Client: My target is caspase recruitment domain-containing protein 19 from Euteleosteomorpha, possibly just one domain of it. The site is a mostly helical surface, and the binder is a nanobody.

Target sequence: MTDLDDYHEQLQKDAHFLCSDQRMDTELVDRLVLQLNRIYPQILSDKEAHRFRNQSVPTKVRLAELLKHLNEKGEESCHEFYRGLHIHAEDIYYSLPSRVRQRGENT

Starting nanobody: QVQLVETGGGLVQPGGSLKLSCAASGSSFSIPSWGWYRQAPGKQRELVATMVFFGGGHSEDSVKGRFTISRDNAKNTVYLQMNSLKPEDTAVYYCNALIFGDDLEEYWGQGTQVTVSS

Consultant: The structures and binding outcomes here are all computed predictions, not laboratory measurements. Numbering runs sequentially along each chain, without an antibody scheme. At the start, all three CDR loops meet target His16, with further contacts around target Ala15, Cys19, Ala64 and Lys68. Each design is compared with the best so far, called the reference.

Client: What about N96S, L98N and F100V in CDR3? Binder Asn96 hydrogen-bonds to target His16, Leu98 lies against target His16, Cys19 and Ser20, and Phe100 covers target Val61 and Ala64.

Consultant: Together they are predicted to impair binding severely, and no reliable pose emerges. Losing hydrophobic surface and shortening a hydrogen-bonding side chain could both contribute.

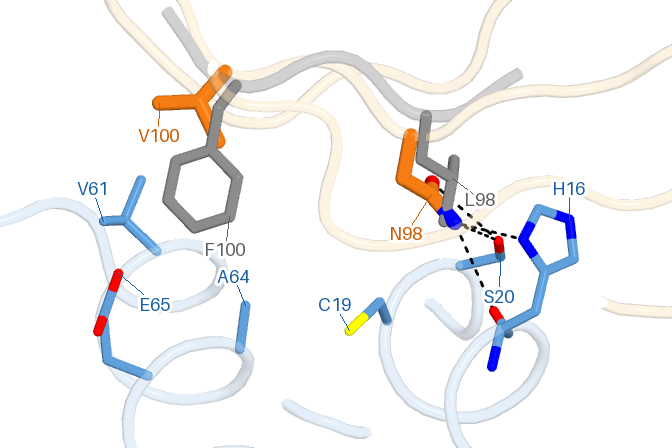
L98N and F100V near target His16, Cys19, Val61 and Ala64, with old side chains gray, new ones orange and target residues blue. Here and below, any dashes link polar atoms that lie close in one sampled model; only those that persist from model to model count as bonds in the text.

Client: And F53W in CDR2? The phenylalanine rests on target Ala64 and Lys68.

Consultant: This design ranks far higher and becomes the reference. The tryptophan touches target Ala15, Cys19 and Ala64, so its larger ring probably covers this patch of small, nonpolar side chains more fully.

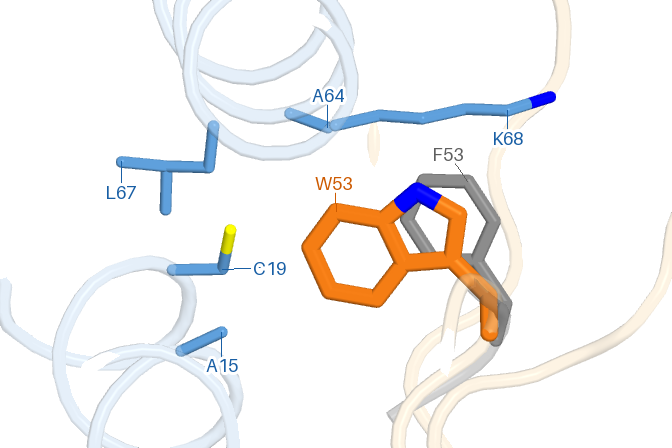
F53W beside target Ala15, Cys19, Ala64 and Lys68.

Client: What does W53I do to that contact with target Ala15, Cys19 and Ala64?

Consultant: It is expected to reduce affinity sharply. The nanobody cannot be placed with confidence. Isoleucine is hydrophobic too, so the reach and flat face of an aromatic ring seem to matter.

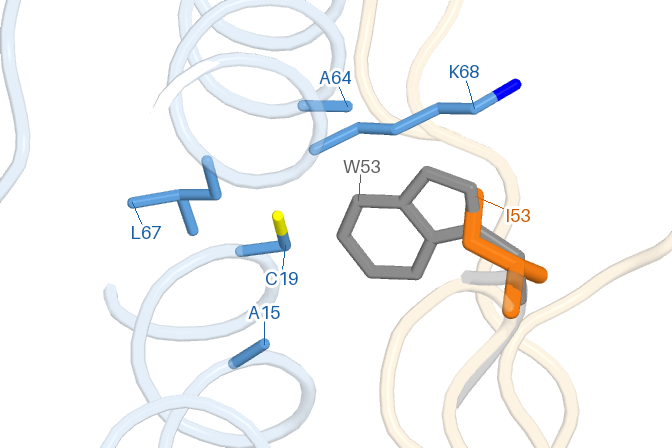
W53I laid onto the earlier design's pose, near target Ala15, Cys19 and Ala64.

Client: How about F100V, G101V and L104W? In the reference, binder Phe100 meets target Cys19 and Ala64, Gly101 grazes target Val61, and Leu104 sits against target Cys19 and Lys60.

Consultant: The combination ranks far lower. Binder Val100 touches target Val61, Val101 has no stable partner, and Trp104 spans target Cys19, Lys60 and Ala64. Binder Glu60 also gains a salt bridge to target Arg101. These contacts do not readily explain so large a drop.

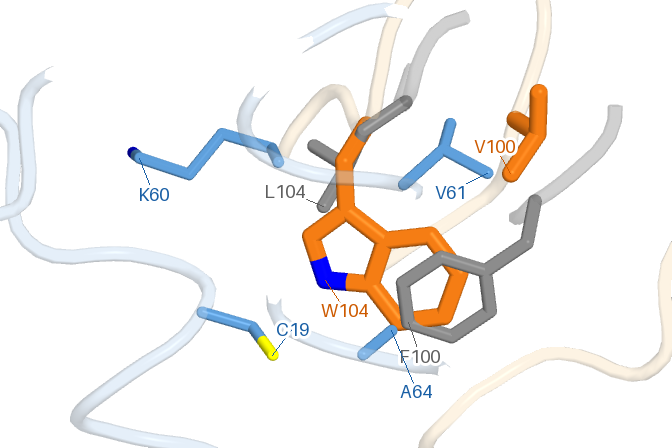
L104W and F100V with target Cys19, Lys60, Val61 and Ala64.

Client: Consider S33R, L98P and D102N. Binder Ser33, in CDR1, hydrogen-bonds to target His16, Leu98 covers target His16, Cys19 and Ser20, and Asp102 skims target Pro58 and Val61.

Consultant: These are predicted to be very damaging, leaving no dependable pose. Arginine might crowd the target histidine and proline might distort CDR3, but their effects cannot be separated.

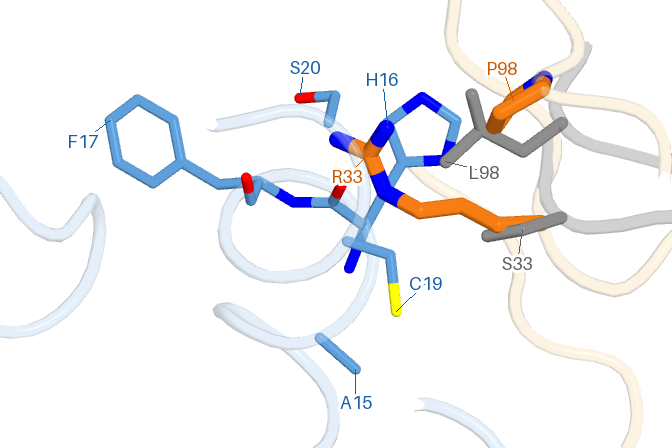
L98P and S33R laid onto the earlier design's pose, near target His16, Cys19 and Ser20.

Client: What happens with W34Q? That CDR1 tryptophan only brushes target His16.

Consultant: Predicted binding is greatly impaired, and the complex has no convincing arrangement. So faint a contact hardly accounts for that. This position usually points into a nanobody's core, so the tryptophan may support CDR1 from within.

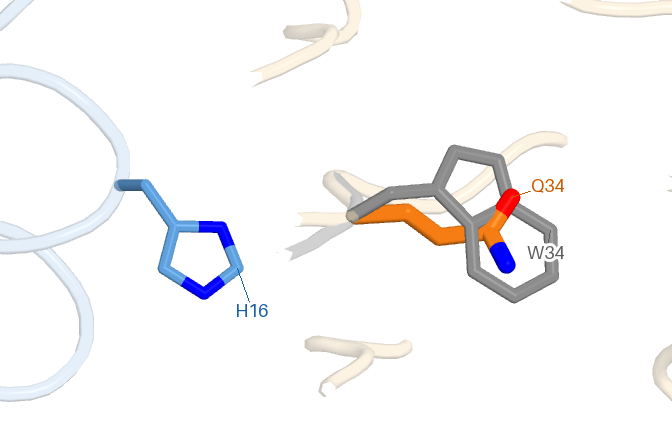
W34Q with target His16.

Client: And T50N, G101Y and L104S? Binder Thr50, in CDR2, leans on target His16, Gly101 grazes target Val61, and Leu104 contacts target Cys19 and Lys60.

Consultant: That design ranks lower. Binder Asn50 only skims target Gln12 and Lys13, and Tyr101 still hardly reaches target Val61. Binder Ser104 keeps target Lys60 and hydrogen-bonds to the backbone of target Cys19. The new bond may not repay the lost packing on target His16 and Cys19.

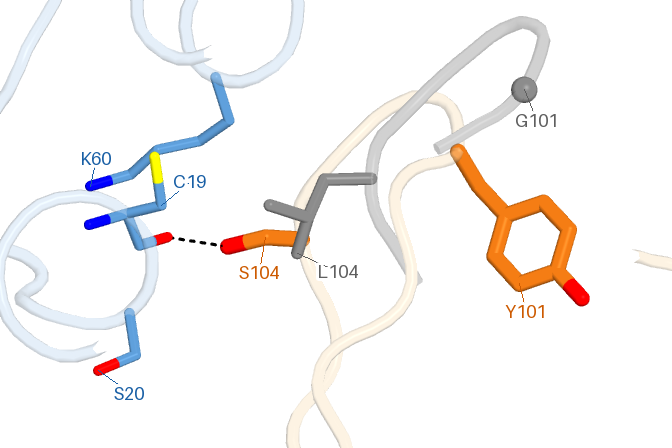
L104S and G101Y near target Cys19, Ser20 and Lys60.

Client: What of D102W alone? The aspartate lightly touches target Pro58 and Val61.

Consultant: It is predicted to be tolerated, ranking about the same, and is not carried forward. The tryptophan settles against target Pro58, but covering this loop residue apparently adds little.

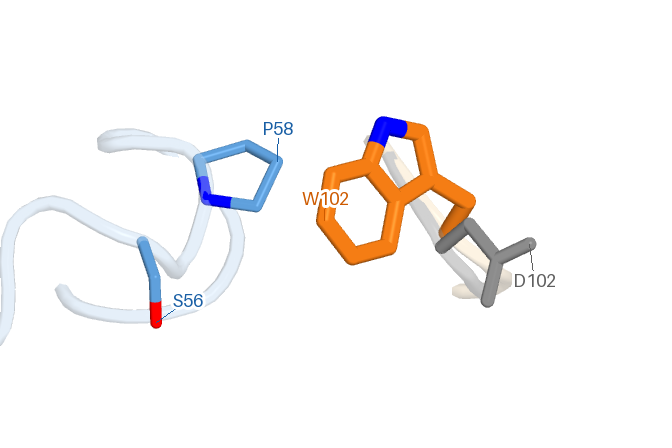
D102W beside target Ser56 and Pro58.

Client: How do N96L, F100W and D103L fare? Binder Asn96 hydrogen-bonds to target His16, Phe100 meets target Cys19 and Ala64, and Asp103 rests on target Pro58.

Consultant: A large reduction in affinity is expected, with no trustworthy pose to inspect. Leucine's side chain cannot make the hydrogen bond, which is one plausible cause, though either other change could contribute.

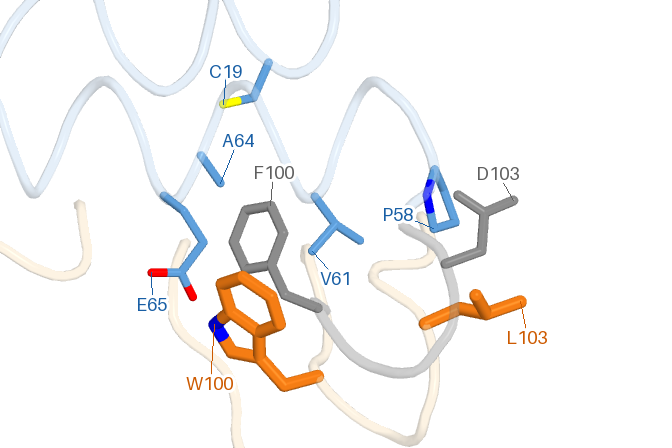
F100W and D103L near target Cys19, Pro58, Val61 and Ala64.

Client: And L104Y, replacing the leucine against target Cys19 and Lys60?

Consultant: It is predicted to impair binding. The tyrosine lies on target Pro58 and Val61 instead, while binder Leu98 loses target His16 and Ser20, and binder Asp103 loses target Pro58. The larger ring seems to disturb how CDR3 sits.

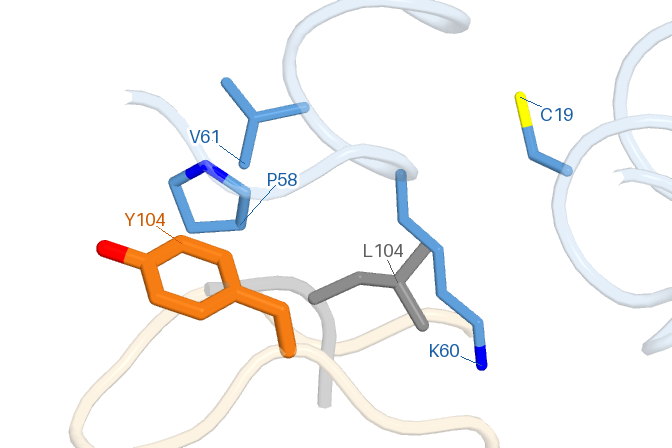
L104Y with target Cys19, Pro58, Lys60 and Val61.

Client: What about S33F? The serine both touches target His16 and hydrogen-bonds to it.

Consultant: This ranks lower. The phenylalanine reaches target Ala15, His16, Cys19 and Ala64, but the hydrogen bond is gone, and binder Trp53 shifts from target Ala15 and Cys19 toward Glu65 and Lys68. It probably gives up a polar contact for surface that is already covered.

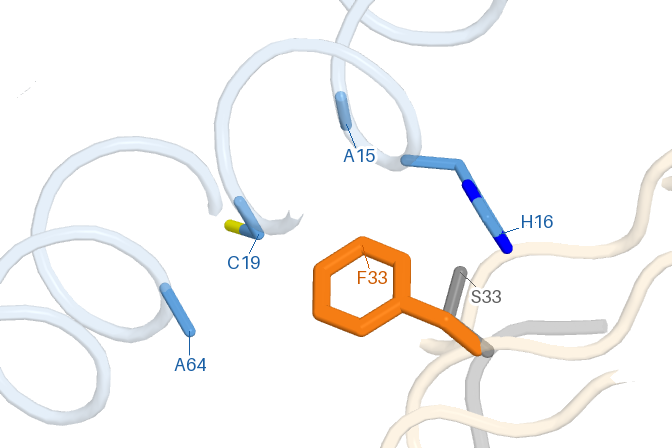
S33F among target Ala15, His16, Cys19 and Ala64.

Client: And S33E, at that same partner of target His16?

Consultant: It is predicted to be highly damaging, and the nanobody's placement becomes uncertain. Glutamate can pair with histidine in principle, but like arginine and phenylalanine it may be too large to do serine's job here.

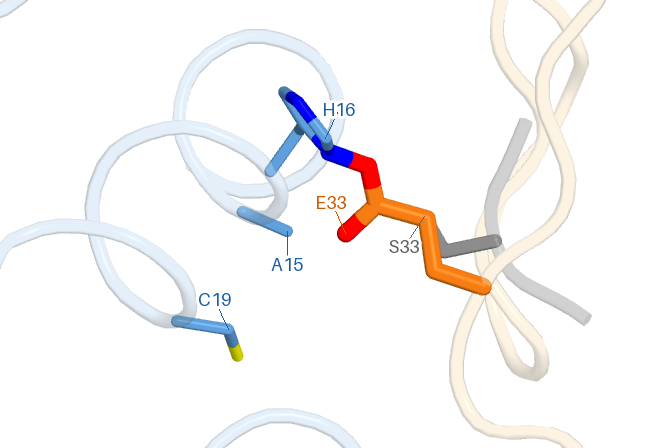
S33E near target Ala15, His16 and Cys19.

Client: How does W34T do, given the tryptophan's marginal contact with target His16?

Consultant: It ranks far lower. Threonine touches that histidine just as faintly. Elsewhere, binder Phe100 loses target Ala64, and contacts appear with target Lys68, Pro97 and Arg101. As with glutamine, I suspect weaker internal support for the loops.

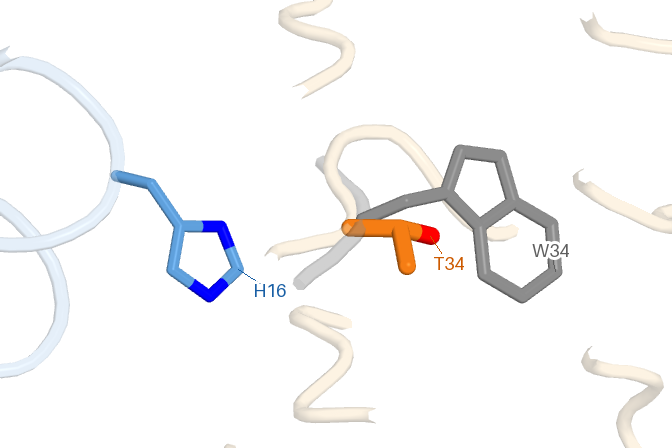
W34T with target His16.

Client: What about its neighbor, with G35E? The glycine scarcely touches target His16.

Consultant: The change is expected to reduce affinity greatly. Glutamate now presses on target His16, while binder Thr50 loses its contact there. A charged side chain may be costly in a space that glycine leaves open.

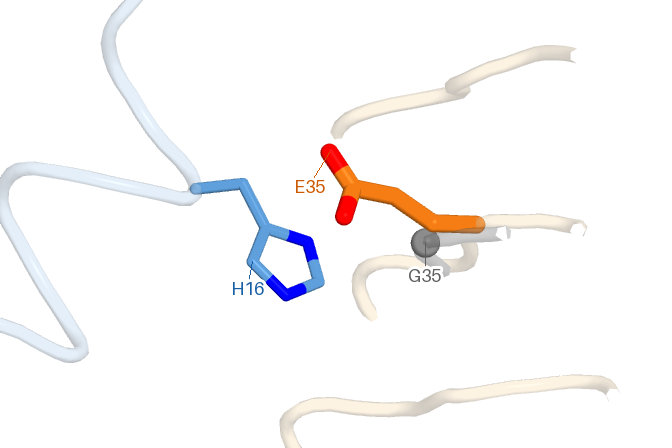
G35E beside target His16.

Client: And P32F in CDR1? The proline has no consistent contact with the target.

Consultant: This is predicted to improve binding, and it joins Trp53 in the new reference. Binder Phe32 takes over target Ala15, Cys19 and Ala64 from that tryptophan. Binder Tyr37 gains target His16, Leu47 gains target Pro97, and Thr50 hydrogen-bonds to the backbone of target Lys13. A ring here likely covers the nonpolar patch without sacrificing binder Ser33.

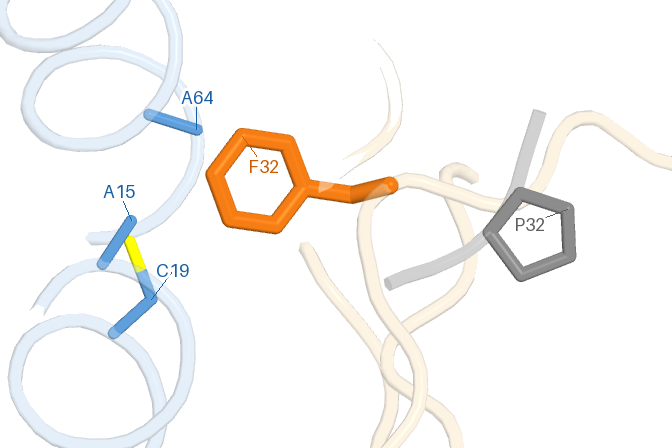
P32F with target Ala15, Cys19 and Ala64.

Client: What if F32M replaces that ring on target Ala15, Cys19 and Ala64?

Consultant: The design ranks lower. Methionine keeps target Cys19 and Ala64 but misses Ala15, and binder Trp53 moves back onto the patch. Binder Ser33 and Tyr37 lose packing against target His16. A flexible chain may hold this arrangement less well than a rigid ring.

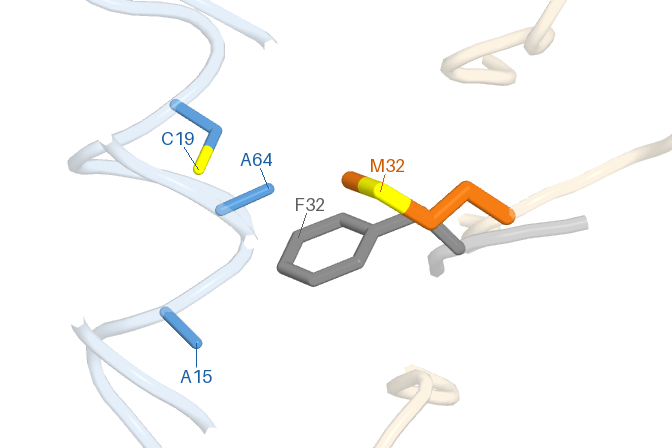
F32M with target Ala15, Cys19 and Ala64.

Client: How about F100N? In this reference, the phenylalanine lies over target Val61 and Ala64.

Consultant: Reduced affinity is expected. The asparagine finds no lasting contact, and binder Phe32 loses target Ala15 and Cys19. The ring at binder position 100 may both cover nonpolar surface and help seat Phe32.

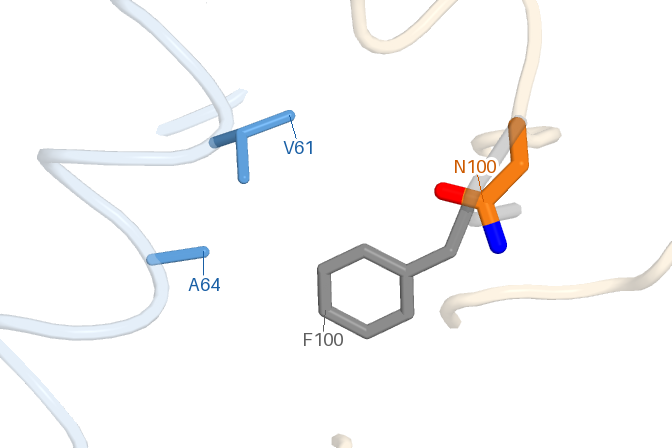
F100N near target Val61 and Ala64.

Client: And F32I, G35V and L98M together? Binder Phe32 covers target Ala15, Cys19 and Ala64, Gly35 brushes target His16, and Leu98 meets target His16, Cys19 and Ser20.

Consultant: They are predicted to be strongly damaging, and no clear pose results. Removing the ring and crowding target His16 are both plausible causes, but no single change can be blamed.

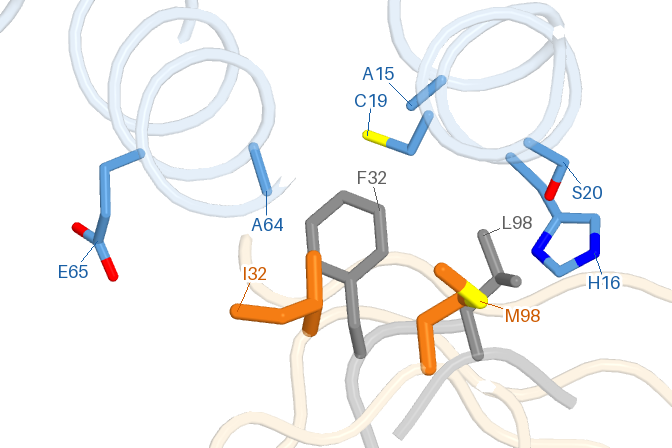
L98M and F32I near target Ala15, His16, Cys19 and Ala64.

Client: What about S30R, W53F and N96H? Binder Ser30 has no regular target partner, Trp53 now rests on target Lys68, and Asn96 hydrogen-bonds to target His16.

Consultant: The set is expected to enhance affinity and becomes the reference. Binder Arg30 just grazes target Glu65, Phe53 keeps target Lys68, and His96 both hydrogen-bonds to and packs against target His16. That added packing may help, and with binder Phe32 on the nonpolar patch, tryptophan may no longer be needed at 53. Still, the credit belongs to the changes as a group.

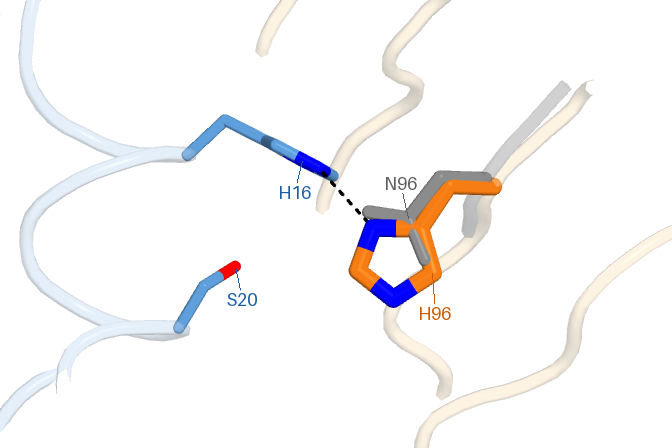
N96H beside target His16 and Ser20.

Client: Which design is best overall?

Consultant: That one, which ranks far higher than the start and has a confidently predicted interface. It carries S30R, P32F and N96H, with position 53 back at phenylalanine.

Its sequence: QVQLVETGGGLVQPGGSLKLSCAASGSSFRIFSWGWYRQAPGKQRELVATMVFFGGGHSEDSVKGRFTISRDNAKNTVYLQMNSLKPEDTAVYYCHALIFGDDLEEYWGQGTQVTVSS

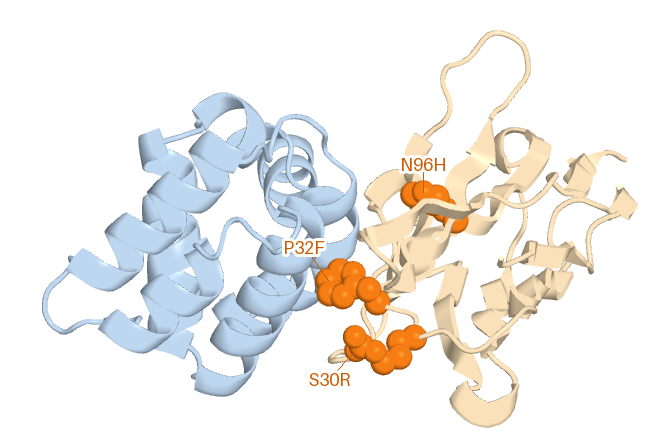
The whole final complex, with the target pale blue, the binder pale orange and side chains that differ from the start as orange spheres.

Client: So what does this target want from a binder?

Consultant: The predictions favor a close fit around target His16, with hydrogen bonds from a small serine at binder position 33 and histidine or asparagine at 96, plus packing from binder Thr50 and Leu98. They also favor an aromatic ring over target Ala15, Cys19 and Ala64, best supplied here by binder Phe32.

Around that center, the preferred design has binder Phe53 and Phe54 against target Lys68, Phe100 on target Ala64, and a medium-sized hydrophobic Leu104 on target Cys19 and Lys60. Binder Asp61 adds a modelled salt bridge to target Arg101, though neither it nor Phe54 is tested by a change.

On the binder, the predictions argue against bulky or charged residues at 33, glutamate in place of Gly35, and replacing Trp34 with a smaller polar residue, however little it touches the target. They also disfavor giving up the rings at 32, 53 and 100, or putting tyrosine at 104. An added contact appears most useful when it leaves the interactions around target His16 intact.